Client: My target is the plasmid stabilization protein ParE from Flavobacteriaceae: MGNKIKPVELTTRATNDLGKFKEFYYKSYGAEKTEEIIDIIFDRLELLESPNVDLMKMGSIDEEFSHLKREYRKLVELHCKITYRVGKSKIYVVRIFDTRQDPIKNR

My starting nanobody is: QVQLVESGGGLVQVGGSLRLSCVVSGSAFDILMYGWYRQAPGKRREMVADIIGEDGTFYAGSVKGRFTISRDNAKKTSYLQMNNVKPEDTGVYYCRLFPPRTYWGQGTQVTVSS

How does it sit?

Consultant: Against a largely helical surface. With each chain numbered sequentially, the binder's Met33 and Phe98 rest on target Phe42, Ile52 on target Leu18, and Phe58 on target Lys22 and Glu23. Binder Arg44, Asp50 and Arg96 form salt bridges with Glu32, Lys22 and Asp39, respectively. All structures and binding effects here are model predictions, not experimental findings.

Client: As a first step, does G56Y improve binding?

Consultant: Yes, predicted binding improves. In CDR2, Gly56 has no lasting contact, whereas tyrosine lies across target Gly19, Lys20 and Glu23. Glycine leaves the helix surface exposed, probably making room for a flat ring. This becomes the current lead.

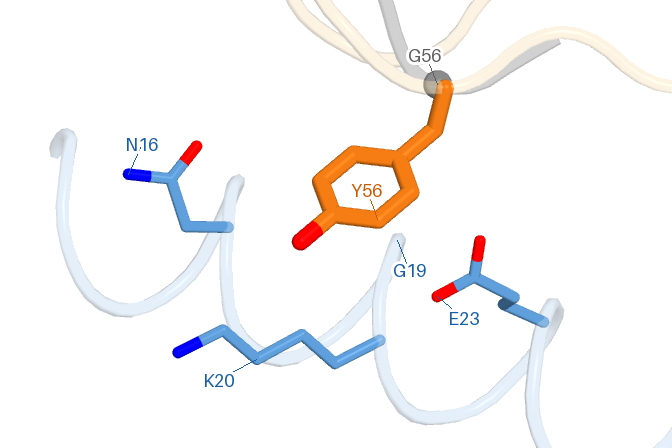
G56Y by target Gly19, Lys20 and Glu23, with the old residue gray, the new orange and the target blue. The close-ups each come from a single predicted structure, whose polar contacts are dashed; the text goes by what most predictions agree on, which may be fewer bonds.

Client: Good or bad for binding: F58L/P100G?

Consultant: Bad, the model says. Leu58 in CDR2 keeps target Glu23 and gains Gly19, but gives up Lys22 and Tyr26. In CDR3, Gly100 loses proline's contact with target Val8, and the binder repositions. Either substitution could be responsible.

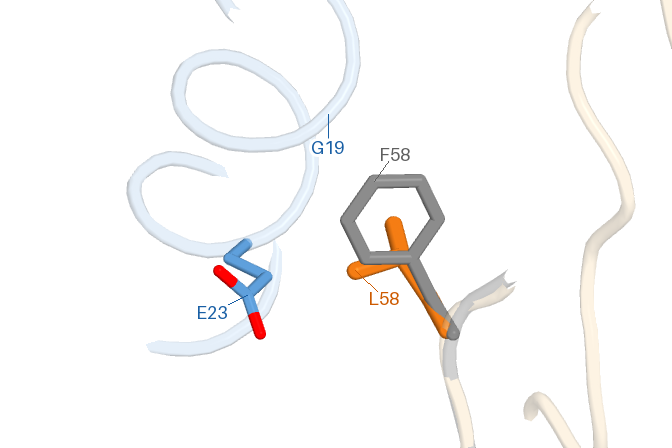
F58L with target Gly19 and Glu23.

Client: Which binds more strongly, F58Y/F98Y or the current lead?

Consultant: The lead, by prediction. Tyr98 in CDR3 adds contacts with target Leu45 and Glu46, including a hydrogen bond to the latter's backbone. But Tyr58 retains only target Tyr26, so its added hydroxyl may fit poorly.

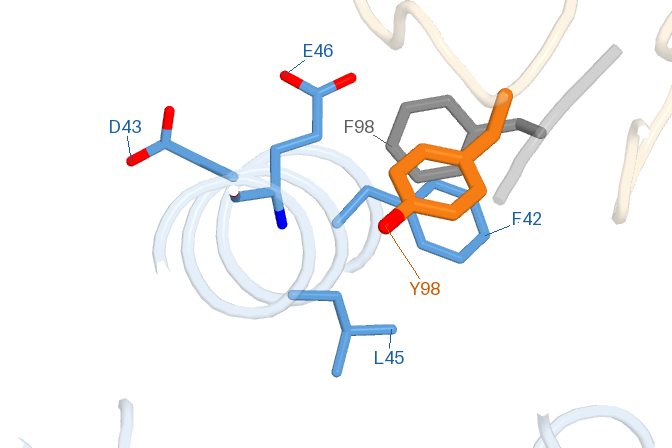
F98Y with target Phe42, Leu45 and Glu46.

Client: What is the expected outcome of D50E?

Consultant: It is predicted to be comparable to the lead. The longer CDR2 acid still pairs with target Lys22 and still sits near the similarly charged Glu35, leaving the trade-off intact.

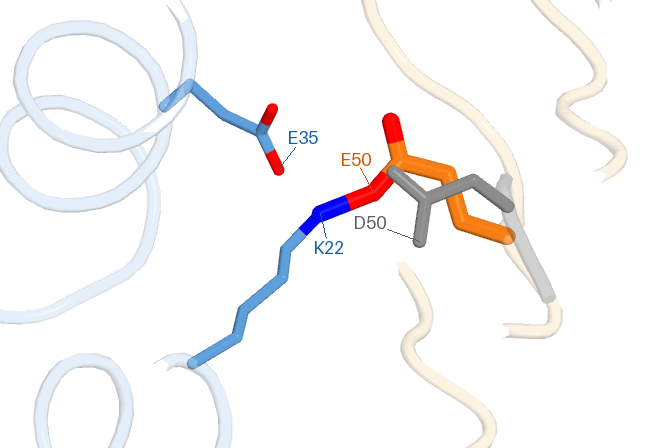
D50E with target Lys22 and Glu35.

Client: Does R101M make the binder stickier?

Consultant: No, it is modelled as about equally sticky. This CDR3 position loses its salt bridge to target Glu49, and methionine only grazes Glu46. That bridge apparently adds little here.

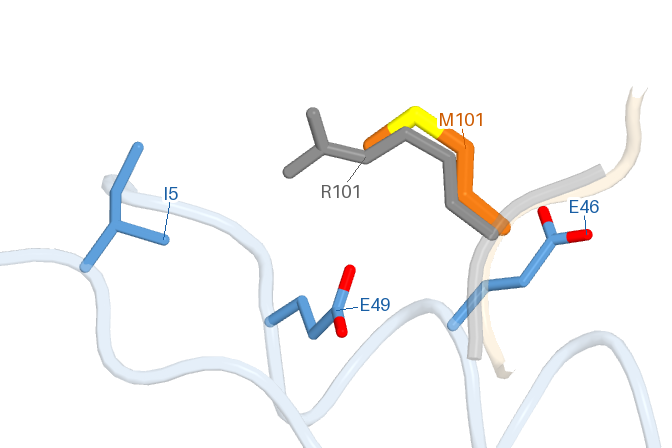
R101M with target Glu46 and Glu49.

Client: Does L32K/F58K retain less affinity than the lead?

Consultant: Yes, its predicted affinity is lower. Lys32 in CDR1 keeps leucine's contacts with target Leu10 and Thr15 and adds a hydrogen bond to Leu10's backbone. Lys58 loses target Lys22 and Glu23, so the missing ring is a plausible cause.

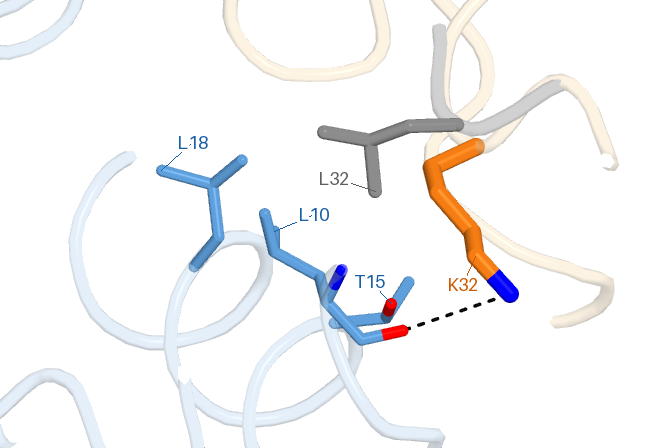
L32K with target Leu10 and Thr15.

Client: Does D50W/R96H improve on the lead?

Consultant: No, computed binding declines sharply. Trp50 touches target Lys22, Tyr26 and Thr34 but cannot form a salt bridge, while His96 in CDR3 loses arginine's bridge to target Asp39. The added bulk seems a poor exchange for two charge pairs.

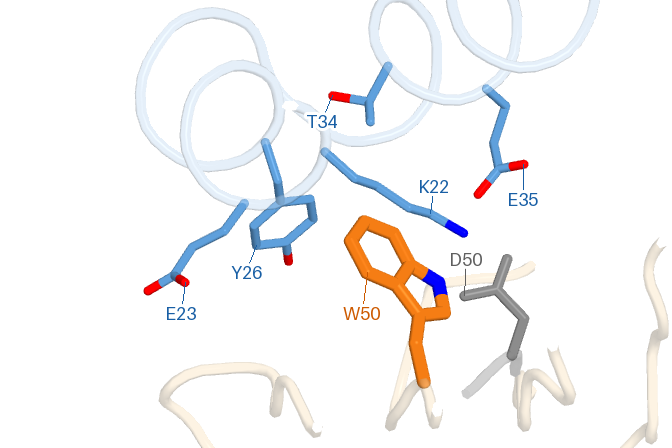
D50W with target Lys22, Tyr26 and Thr34.

Client: Is M33F/Y59L good or bad?

Consultant: Neither, in the predictions. Phe33 in CDR1 takes over methionine's hydrophobic contact with target Phe42. In CDR2, Tyr59 only brushes target Tyr26, while Leu59 hydrogen-bonds to it through its backbone, with no evident net gain.

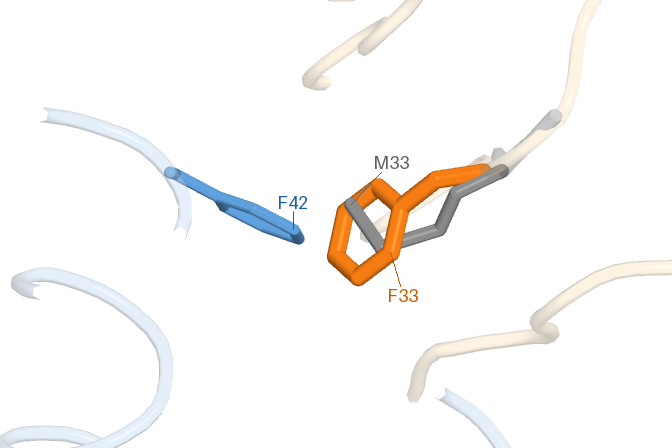
M33F with target Phe42.

Client: How does Y59D/R101D rank against the lead?

Consultant: The lead is predicted to bind far more strongly. Asp59 makes the same backbone bond as Leu59, but Asp101 puts negative charge beside target Glu46 and Glu49. Since neutral methionine is tolerated there, repulsion is a likely contributor.

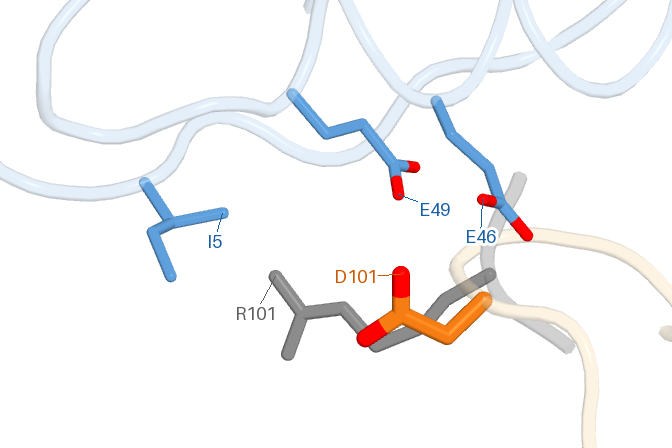
R101D with target Glu46 and Glu49.

Client: What should I expect from G53R/F58V?

Consultant: Severe impairment is predicted. The model cannot place this variant reliably, so contacts offer no explanation. Arginine might crowd CDR2 where Gly53 skims target Thr15, or valine might be too small to replace Phe58.

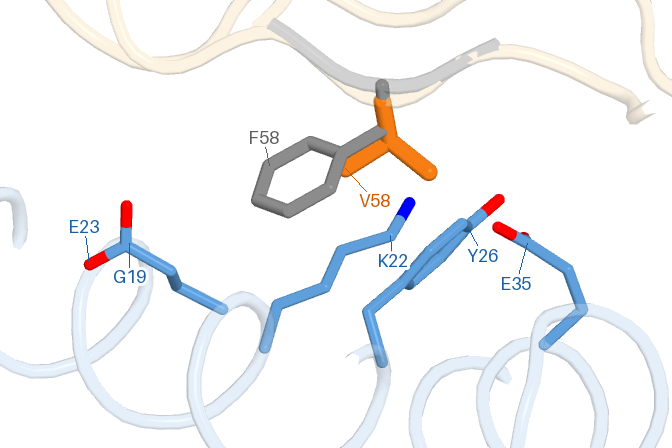
F58V laid onto the lead's pose, with target Lys22, Glu23 and Tyr26.

Client: Is P100K stickier?

Consultant: No, less sticky by prediction. Lysine gives up target Val8 and hardly reaches Glu46, while binder Arg101 switches from Glu49 to Asp39 and Asp43. Proline's rigidity may help shape CDR3.

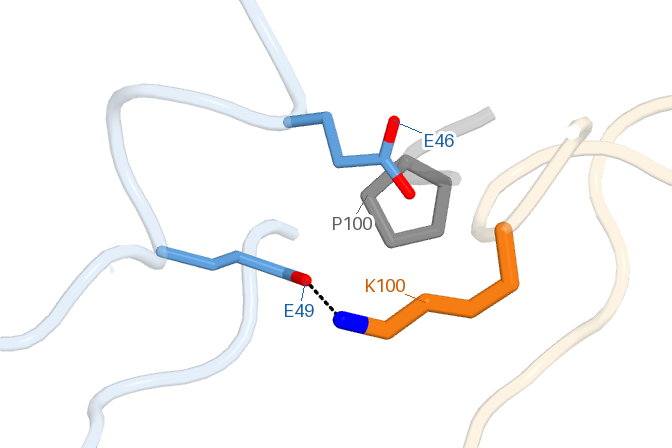
P100K with target Glu46 and Glu49.

Client: Does Y56N/R101H hold less affinity?

Consultant: Yes, less is expected. Asn56 hydrogen-bonds to the backbone of target Thr15 but abandons tyrosine's patch. His101 trades the Glu49 bridge for target Phe42, Asp43 and Glu46. The new hydrogen bonds may not repay the lost ring.

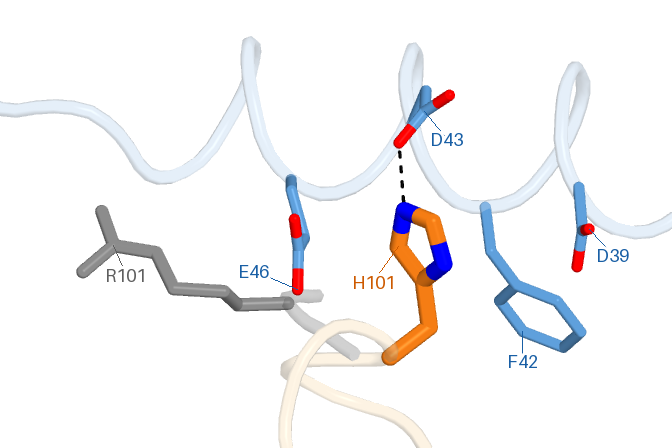
R101H with target Phe42, Asp43 and Glu46.

Client: Does Y56L improve binding?

Consultant: No, modelled binding declines. Leucine keeps target Gly19 but misses Lys20 and Glu23, and binder Ile52 slips off Gly19. Hydrophobicity alone seems insufficient without tyrosine's reach.

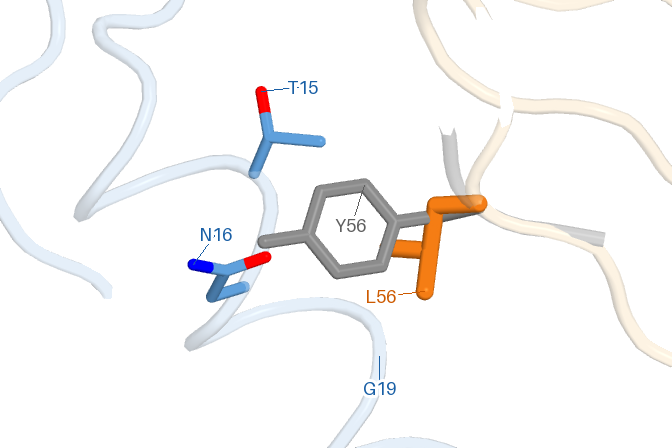
Y56L with target Asn16 and Gly19.

Client: Would L32K/T102R be good or bad?

Consultant: Good, the model says. Lys32 keeps target Leu10, though not Thr15. In CDR3, Thr102 scarcely meets target Glu46, whereas arginine bridges to Glu49. Binder Arg101 moves to Asp39 and Phe42, Arg96 releases Asp39, and Phe98 gains target Leu10. Extra positive charge plausibly suits this acidic helix, though neither substitution can be credited alone. This is now the current lead.

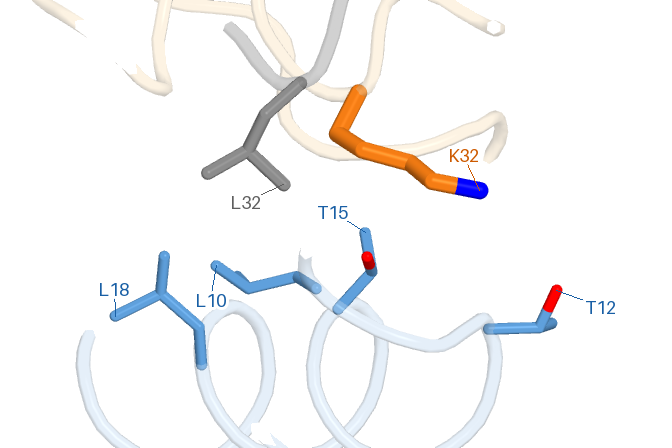
L32K with target Leu10 and Thr15.

Client: Which is stronger, I52A/Y56W or this new lead?

Consultant: The lead, by a wide predicted margin. Ile52 in CDR2 spans target Thr15, Leu18, Gly19 and Lys22, while alanine only skims Thr15. Trp56 keeps just Gly19, and the binder settles differently. Both substitutions probably spoil a close fit.

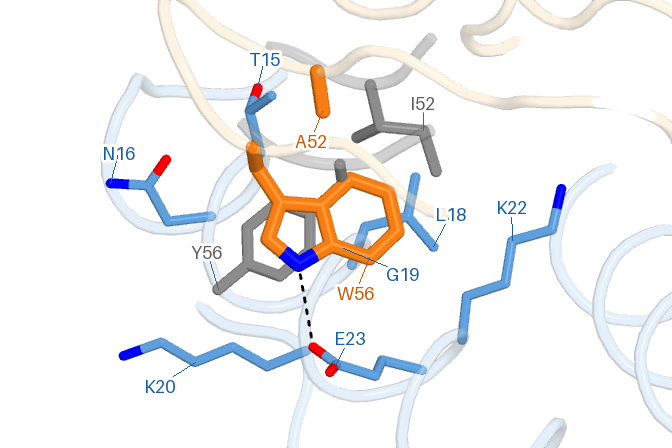
I52A/Y56W with target Thr15, Leu18, Gly19 and Lys22.

Client: What is the outlook for F58W?

Consultant: Its predicted binding is far weaker than the lead's. Tryptophan still touches target Lys22 and Tyr26, but both it and binder Tyr56 lose Glu23. The larger ring appears to disturb their shared site.

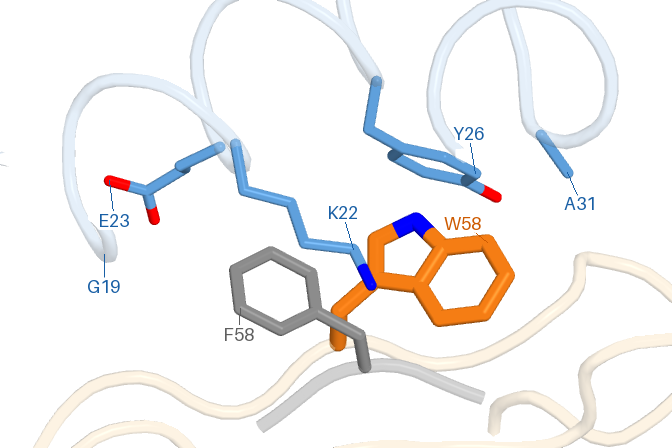
F58W with target Lys22, Glu23 and Tyr26.

Client: Does F98Y/R102K make it stickier?

Consultant: No, about equally sticky in the model. Tyr98 keeps target Leu10 and Phe42 but loses Leu45, and Lys102 drops the Glu49 bridge. The contacts don't explain the tie, though lysine does preserve the positive charge.

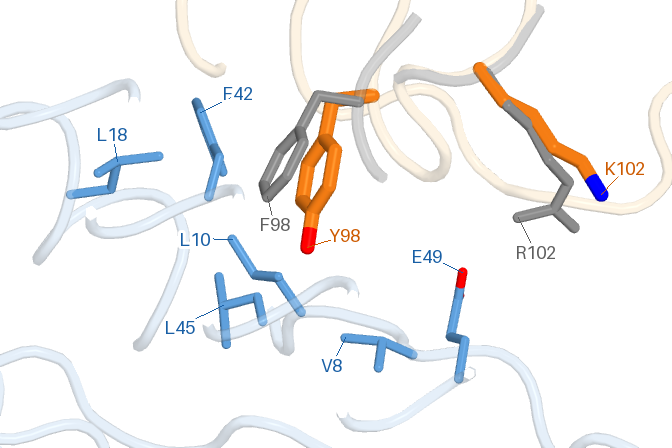
F98Y/R102K with target Leu10, Phe42, Leu45 and Glu49.

Client: Which design is best overall?

Consultant: L32K/G56Y/T102R, predicted to bind far better than the start, with moderate confidence in its interface: QVQLVESGGGLVQVGGSLRLSCVVSGSAFDIKMYGWYRQAPGKRREMVADIIGEDYTFYAGSVKGRFTISRDNAKKTSYLQMNNVKPEDTGVYYCRLFPPRRYWGQGTQVTVSS

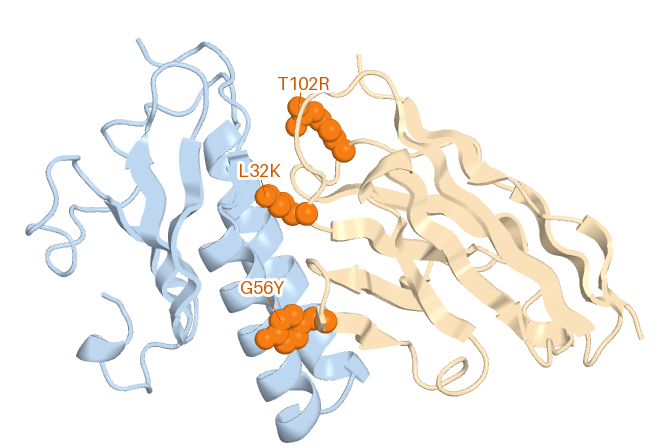
The final complex, with the target pale blue, the binder pale orange and the changed side chains as orange spheres.

Client: So what does this target want from a binder?

Consultant: The predictions favor a snug CDR2 along the target helix from Thr15 to Tyr26, with branched, hydrophobic Ile52 and the rings of Tyr56 and Phe58. Tyrosine beats glycine and leucine at 56, and every variant replacing Phe58 fares worse, although only tryptophan is tested alone.

They also favor hydrophobic cover for target Phe42, from binder Met or Phe at 33 and Phe or Tyr at 98, plus proline at 100. Either acid at 50 serves target Lys22. The best design has Lys32 against target Leu10 and arginines at 101 and 102 facing Asp39, Asp43, Glu46 and Glu49, though individual bridges can be dispensable.

They argue against negative charge facing that acidic stretch, oversized rings in CDR2, and shrinking the side chains that cover its helix.